Swaps in a minibinder against Thermus single-stranded DNA-binding protein

The target is the single-stranded DNA-binding protein from Thermus.

Target sequence: MNEVVISGVVSQVQERGKVLEITLVGKPHQGAFFRVRLKAFGKVKEALQGTLKEGEAVGVLGSLIAREREGKPSEFEVAVRKTVKLEDGAVKENQRGPYLEGAVNQVLLGGYLGKDPDLRYIPIPASEGEEPGAIALLHARVAARAGDRTVWVTVKAWGETAEAAADALKKGSFVVLRGRYRLESYEKDGEKVFRPVVIAEEFLLQGRNGKAEVEEDEDDLPF

Starting binder: MRREIVEMRDPSPEEEDLLDRALDDFFEQYPDIPRGRIVGVDDLPIDGYTYFLVLFLDDDGDLYVLEVDVDGDFIDKPLAYRRRR

Modelled complex:
């Protein structure tokens, strides 16, 4: 399972050698603004060349593919398979420019964990008279299939979704997830780097009872 | 499995300027969220990458977890936790 369904307003179209790079901007209903970098190759590039304009709304079917860069860690990109123009799309504008309101941003992924997931808790300060809380944050590395190649995908999850995944998953676990694409920027060695990630909204997990049956873990509770 | 608690801290003076830009960007994208204040930050290094987690408490008492890049750009919709109404 390696499927991407995304829509947005075209903010950039650029030919880079044998690749057509397309950037979309959208906002799902009750969701976060997103920017997605799409790549079109071969016959798909030829079909799209010269047909997309900035400001147009488009829908895209695609998949995650591996990106290899001179011995650097694996990252993924989004490859276009099919597009459609959304002539009645709700194009709106904010200070960052035009975007598609009600955009679709969905990733369906199946793969294996490369290492145990990293689970952290972000404390929520208590107001007067209330007990403090916490929000869970999970990071995982998922090895998925892209044709004959392996694509490595950084996956994040929040809250109960993160806790359930952390309880059920370990290095080598098979997982299926539904999530959304996000393009993040980070600092590495003093330089800004753009890195795509998948925010998992749901995991299909085998069994949810493992932690409840582990009697030895009472001393490890961080609370 | 071990669980780790993120230690939230006060922002440094340099971080305050960066985070003010992120808040301005956030309010431009979400103008229906009341103004408020930052109540904690953390700079999480993941696989050699660094970004900021920011706890923001609005004037209505709702708490948000903002993700902010190193240039002060808001990069994700905050998680909301309602403390009281």

All structures and changes in binding here come from prediction, not measurement.

Round 1 is L79V+R83K. In this variant, the predicted bond with the target is weaker than in the starting design. Binder L79, on the fifth strand, rests against the target's I135 and W158, while loop residue R83 hydrogen-bonds to the backbone of target P125 and touches A126 and S127. Both replacements are shorter and may fall short of these partners, but the variant cannot be placed reliably enough to tell.

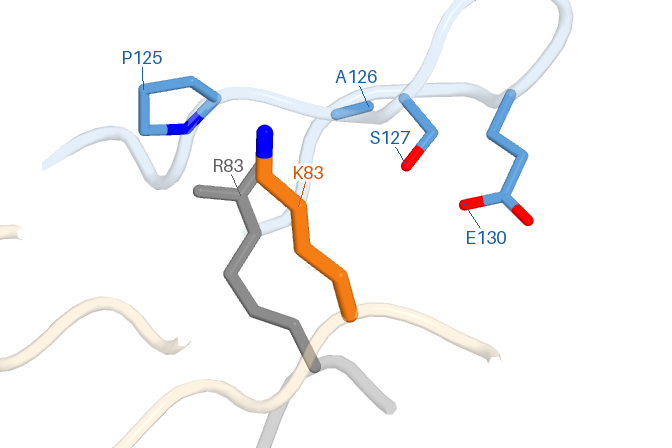
R83K near target P125, A126, S127 and E130, with the old side chain gray, the new one orange and target residues blue. Only one of the repeated predictions is pictured each time, with dashes for its possible hydrogen bonds; a bond that most other predictions lack is treated as absent in the text.

Round 2 brings M8L+I75G, under which interaction with the target is predicted to be disfavoured. The binder's M8 lies in a loop against target P123, and its I75, on the fifth strand, leans on target E184. No trustworthy pose emerges. Glycine removes a side chain and makes a strand more flexible, a plausible cost, though M8L may contribute too.

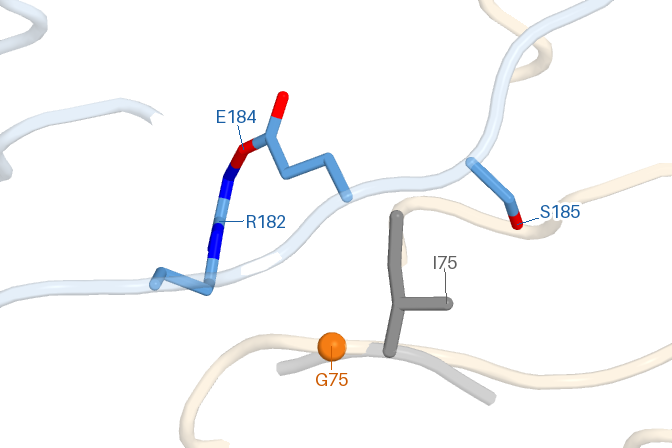
I75G near target R182, E184 and S185, with the variant laid onto the earlier design's pose.

Round 3 swaps in R2K+P78K. The predicted hold on the target is tighter. Binder position 2, on the first strand, makes no consistent contact with either side chain. P78, on the fifth strand, has none either, but K78 lies against target I135 and W158. Binder A80 also gains contact with target I124 and I135, and binder L53 with target L137. Lysine's long hydrocarbon stem can cover a nonpolar surface, and removing proline may regularise the strand, although neither swap is tested alone. This variant becomes the current lead.

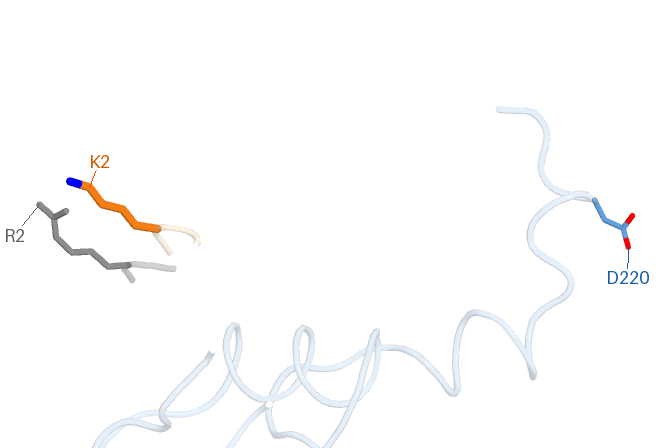
R2K, shown with target D220.

Round 4 tries Y51H+R84I, and the modelled bond is weaker than in the current lead. On the binder's third strand, Y51 hydrogen-bonds to target H139 and sits against Y186. The smaller histidine keeps only the Y186 contact. Binder loop position 84 has no regular partner before or after. Binder Y30, L53 and V65 also lose contact with target A32, L137 and I122 respectively, so the cost may be spread across the interface.

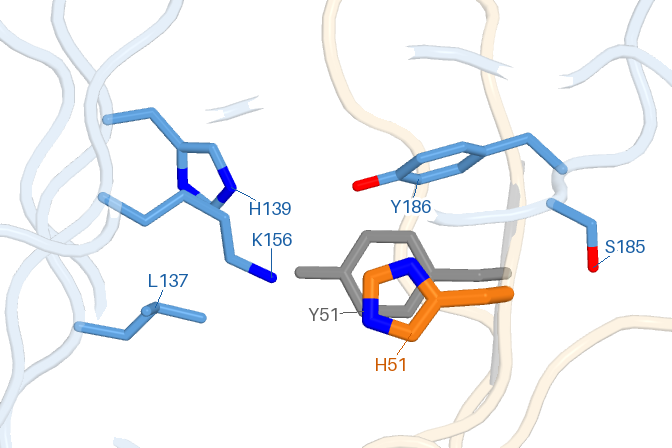
Y51H among target L137, H139, K156, S185 and Y186.

Round 5 is M8G+L55V. Under these swaps, interaction is expected to be strongly disfavoured. Binder M8 covers target P123, and L55, on the third strand, meets target I122. Both swaps take nonpolar bulk away from this hydrophobic stretch, which may explain the result, but there is no dependable pose to check.

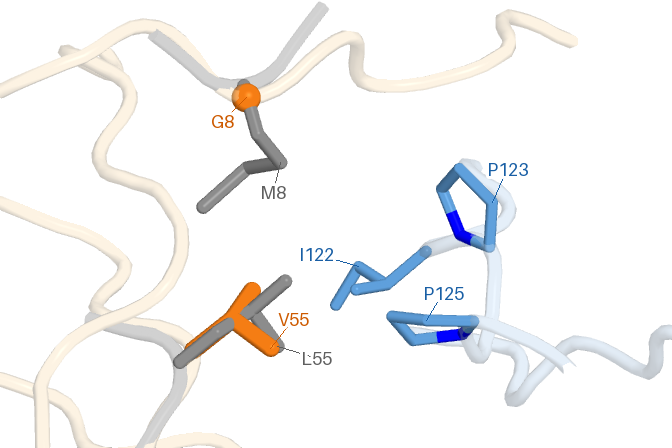
L55V and M8G beside target I122, P123 and P125.

Round 6 introduces V6W+I46Y, and the computed hold is far looser. Binder loop residue V6 pairs its backbone with target Y121 and fits against R120, Y121 and I122. Binder I46, on the second strand, touches target H139. Large aromatic rings could crowd sites that suit compact branched side chains, though the variant's placement is too uncertain to show a clash.

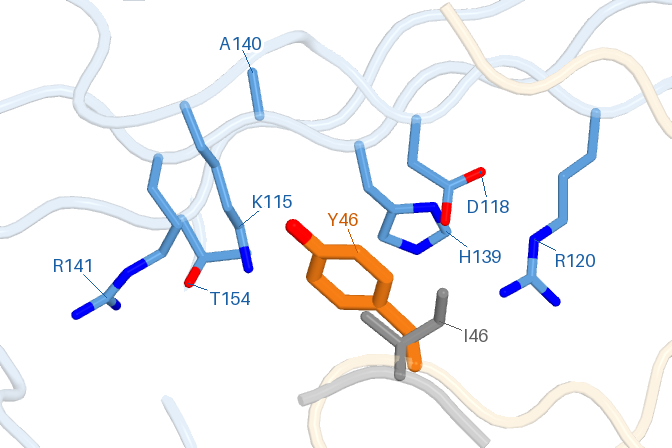
I46Y with target residues including K115, D118, R120 and H139.

In round 7, with E28M+K78M, the predicted bond is much weaker than in the current lead. E28, on the binder's helix, lies against target Q95 and hydrogen-bonds to its backbone, which methionine is poorly equipped to do. Methionine could in principle replace binder K78 against target I135 and W158, but it lacks the charged, water-friendly tip. With no reliable pose, the loss cannot be assigned to either swap.

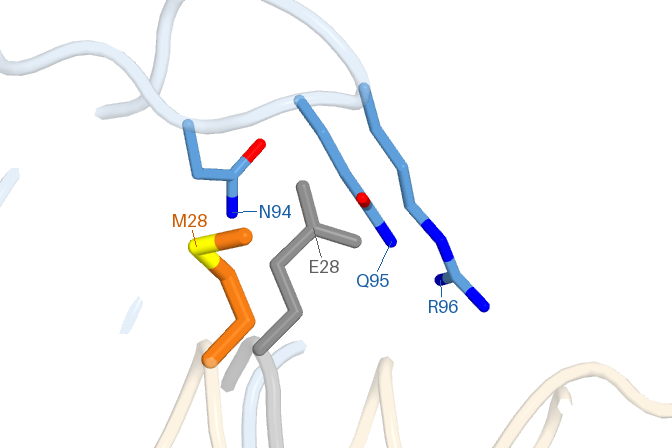
E28M beside target N94, Q95 and R96.

Round 8 makes Q29N+D69S, under which interaction is predicted to be strongly favoured. On the binder's helix, Q29 only rests on target F33. The shorter N29 touches both A32 and F33, hydrogen-bonds to the F33 backbone, and uses its own backbone to bond with target K27. In a binder loop, S69 keeps the contact and hydrogen bond that D69 has with target S185, but gives up a salt bridge to K192.

Elsewhere, binder E28 trades its hydrogen bond with target Q95 for one with N94, and binder Y30 and Y51 settle against target G31 and H139 respectively. A closer fit at the end of the helix is a likely explanation, though the two swaps are not separated. The variant takes over as the current lead.

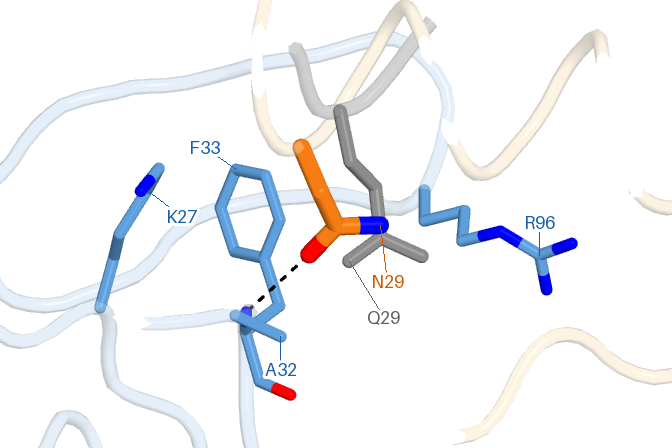
Q29N with target K27, A32, F33 and R96.

Round 9 tests Y49H+E67D. The expected hold is much looser. Y49, on the binder's third strand, spreads over target Y186, K188, V193 and R195, whereas histidine reaches only R195, adding a hydrogen bond there. On the fourth strand, D67 retains E67's salt bridge to target K156 and contact with W158, and is no longer near the like charge of E184. Binder Y51 and L63 pick up contacts, but the backbone pairing of binder T50 with target E187 disappears, as do the hydrogen bonds from binder E28 to target N94 and binder N29 to target K27. The lost ring coverage and pairing probably outweigh the gains.

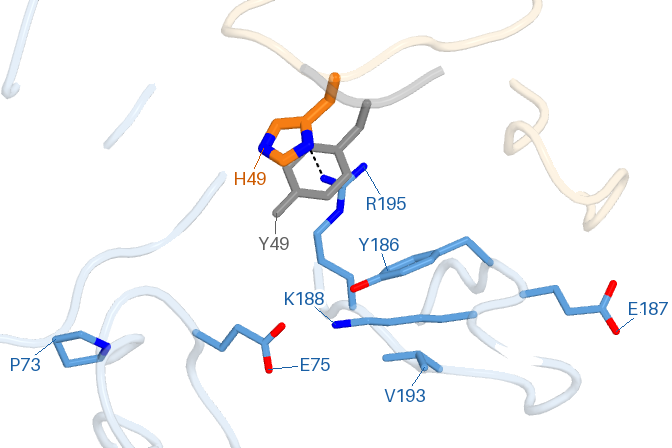
Y49H with target residues including Y186, K188, V193 and R195.

Round 10 is V6F+A80V, and the variant's computed bond is far weaker than the current lead's. Binder V6 sits against target Y121 and I122, backbone paired with Y121, while A80 on the fifth strand fits against target I124 and I135. Both swaps add bulk, and no convincing pose results. As in round 6, an aromatic at position 6 accompanies a large drop, suggesting limited room, but each time a second swap is present.

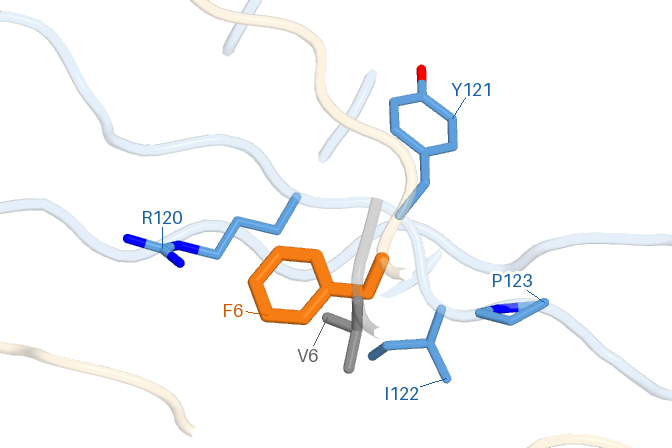
V6F beside target R120, Y121, I122 and P123.

Round 11 changes the binder's first strand with K2E+R3I. Interaction is predicted to be heavily disfavoured. K2 only grazes target L119, and R3 brushes L119 and Y121. E2 pairs its backbone with L119 but brings a negative charge near target D118, and I3 rests on Y121. Binder M1 and L55 gain contacts with target L119 and P125 respectively. Repulsion and the loss of two positive charges may outweigh the added packing.

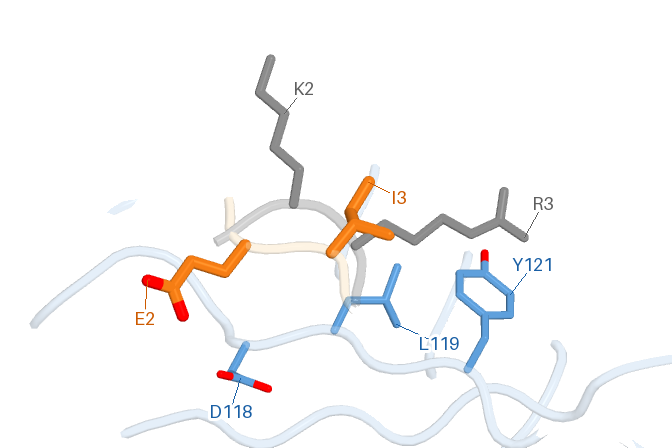
K2E and R3I near target D118, L119 and Y121.

Round 12 applies K2R+R3L, and the modelled hold is far looser. Binder R2 skims target L119 just as K2 does, and L3 lies more fully on target Y121 than R3 does. Binder I5 and I46 gain contacts with target P123 and D118 respectively, but V6 slips off target Y121 and P45 loses its backbone hydrogen bond to target R120. Rounds 11 and 12 both replace R3 with a nonpolar residue, so the arginine may matter more than its light contacts suggest. In the starting design it forms a salt bridge with target D167.

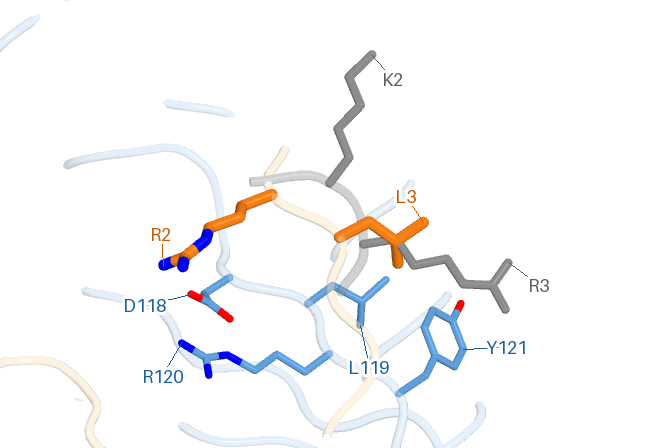
R3L and K2R near target D118, L119, R120 and Y121.

Round 13 is the single swap L44F. The predicted bond is about as strong as in the current lead. On the binder's second strand, L44 touches target R120, and phenylalanine extends this to L137 and H139, while binder I46 gains target D118. Against that, binder P45 and S69 lose hydrogen bonds to target R120 and S185, and binder D76 loses its salt bridge to target R182. Packing and polar contacts seem to trade evenly, and L44 stays.

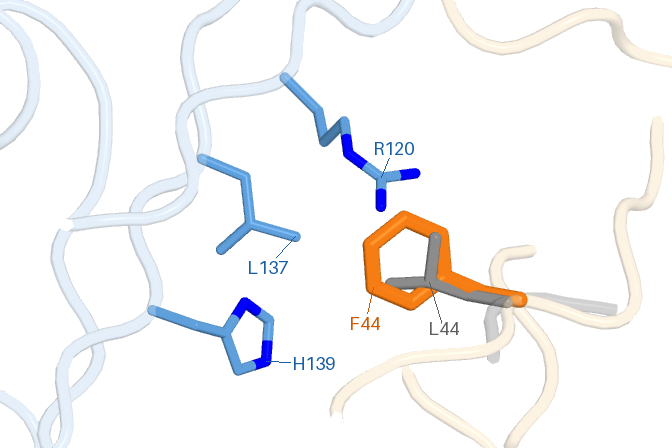
L44F with target R120, L137 and H139.

Under round 14's Y30R+S69N, interaction is expected to be sharply disfavoured. Binder Y30, just past the helix, lies on target G31 and A32 and hydrogen-bonds to the A32 backbone. Binder S69 touches and hydrogen-bonds to target S185. The variant has no credible pose. Asparagine is about the size of the aspartate tolerated at 69 earlier, so replacing the flat ring with a flexible, charged chain is the likelier problem, though that remains an inference.

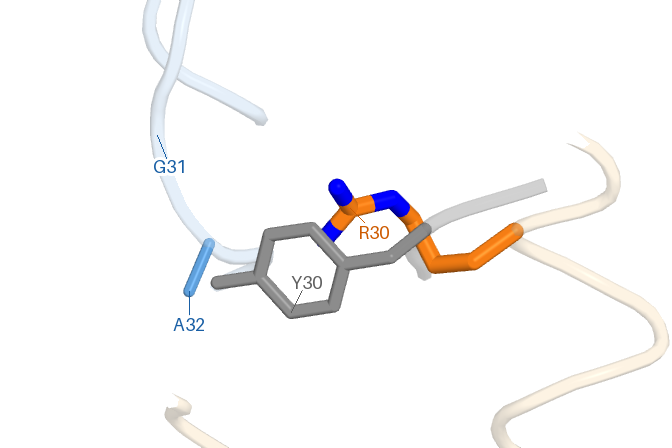
Y30R beside target G31 and A32.

Round 15 makes one swap, P45T, and the computed hold is tighter. P45, on the binder's second strand, makes a backbone hydrogen bond to target R120, which T45 scarcely reaches. Binder D47 gains a backbone hydrogen bond to target K188, and binder L55 meets target P125, while binder Y51 lets go of target H139 and binder L53 of target L137. These mixed changes do not clearly explain the gain. Threonine suits a strand better than proline, so the benefit may lie in the binder's own shape. This is now the current lead.

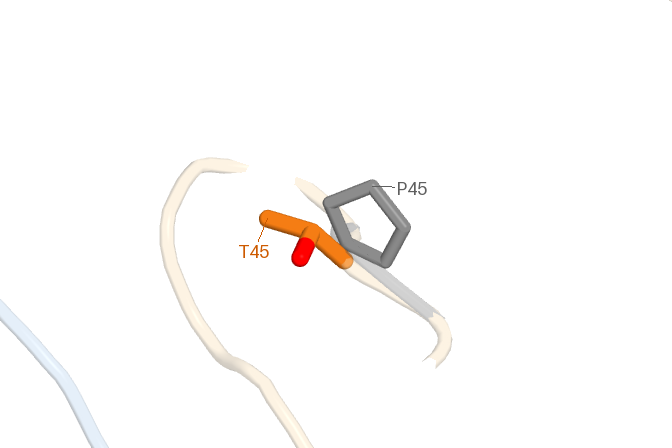
P45T, with no target residue close enough to be drawn.

Round 16 tries N29L+L53P. The predicted bond is far weaker than in the current lead. Leucine cannot make binder N29's side-chain hydrogen bond, and position 29 leaves target K27, A32 and F33 for N94, Q95 and R96. Binder E28 loses its salt bridge to target R96, and Y30 shifts from target G31 and A32 toward F33. On the binder's third strand, P53 loses L53's contact with target I122, and proline probably distorts the sheet. Binder V6 gains contact with target R120, evidently too little to compensate.

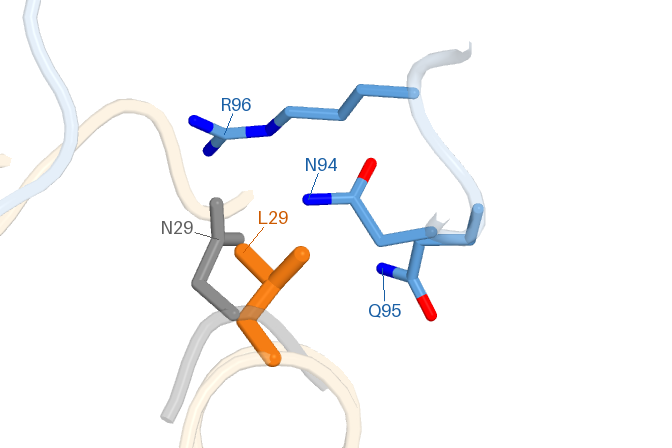
N29L near target N94, Q95 and R96, with the old binder laid onto the new pose.

The best design overall comes from round 15 and carries R2K+Q29N+P45T+D69S+P78K. It is predicted to bind far better than the starting design, with a confidently modelled interface.

Final binder: MKREIVEMRDPSPEEEDLLDRALDDFFENYPDIPRGRIVGVDDLTIDGYTYFLVLFLDDDGDLYVLEVSVDGDFIDKKLAYRRRR

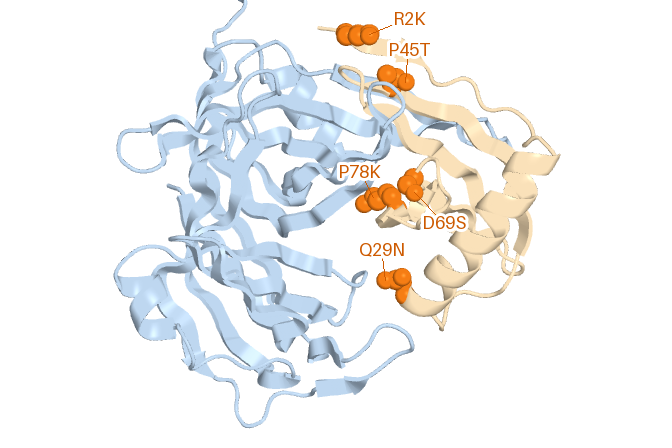
The whole final complex, with the target pale blue, the binder pale orange and side chains that differ from the start as orange spheres.

For this target, the predictions favour a binder that pairs backbone with exposed strands: binder K2, E4 and V6 along target L119 and Y121, and binder T50 against target E187. They favour nonpolar cover for the target's I122 to P125 stretch, I135 and W158, supplied by a compact V6, by M8, L53, L55, L63 and V65, and by a small A80 and the long stem of K78. Binder Y49 and Y51 provide broad rings around target Y186. At the end of the helix, a short hydrogen-bonding N29 and an aromatic Y30 suit target G31 to F33, and a small polar S69 suits target S185. Complementary charges complete the modelled interface, with binder R3 facing target D167, and binder D25 and E28 facing target R96, D47 facing K115, E67 facing K156, D71 and D73 facing K192, and D76 facing R180.

The predictions lean against aromatics at binder position 6, nonpolar residues at 3, 28 or 29, histidine or arginine in place of the interface tyrosines, glycine at 8 or 75, and proline at strand positions 45, 53 and 78. Apart from position 45, these preferences rest on paired swaps and are correspondingly less certain.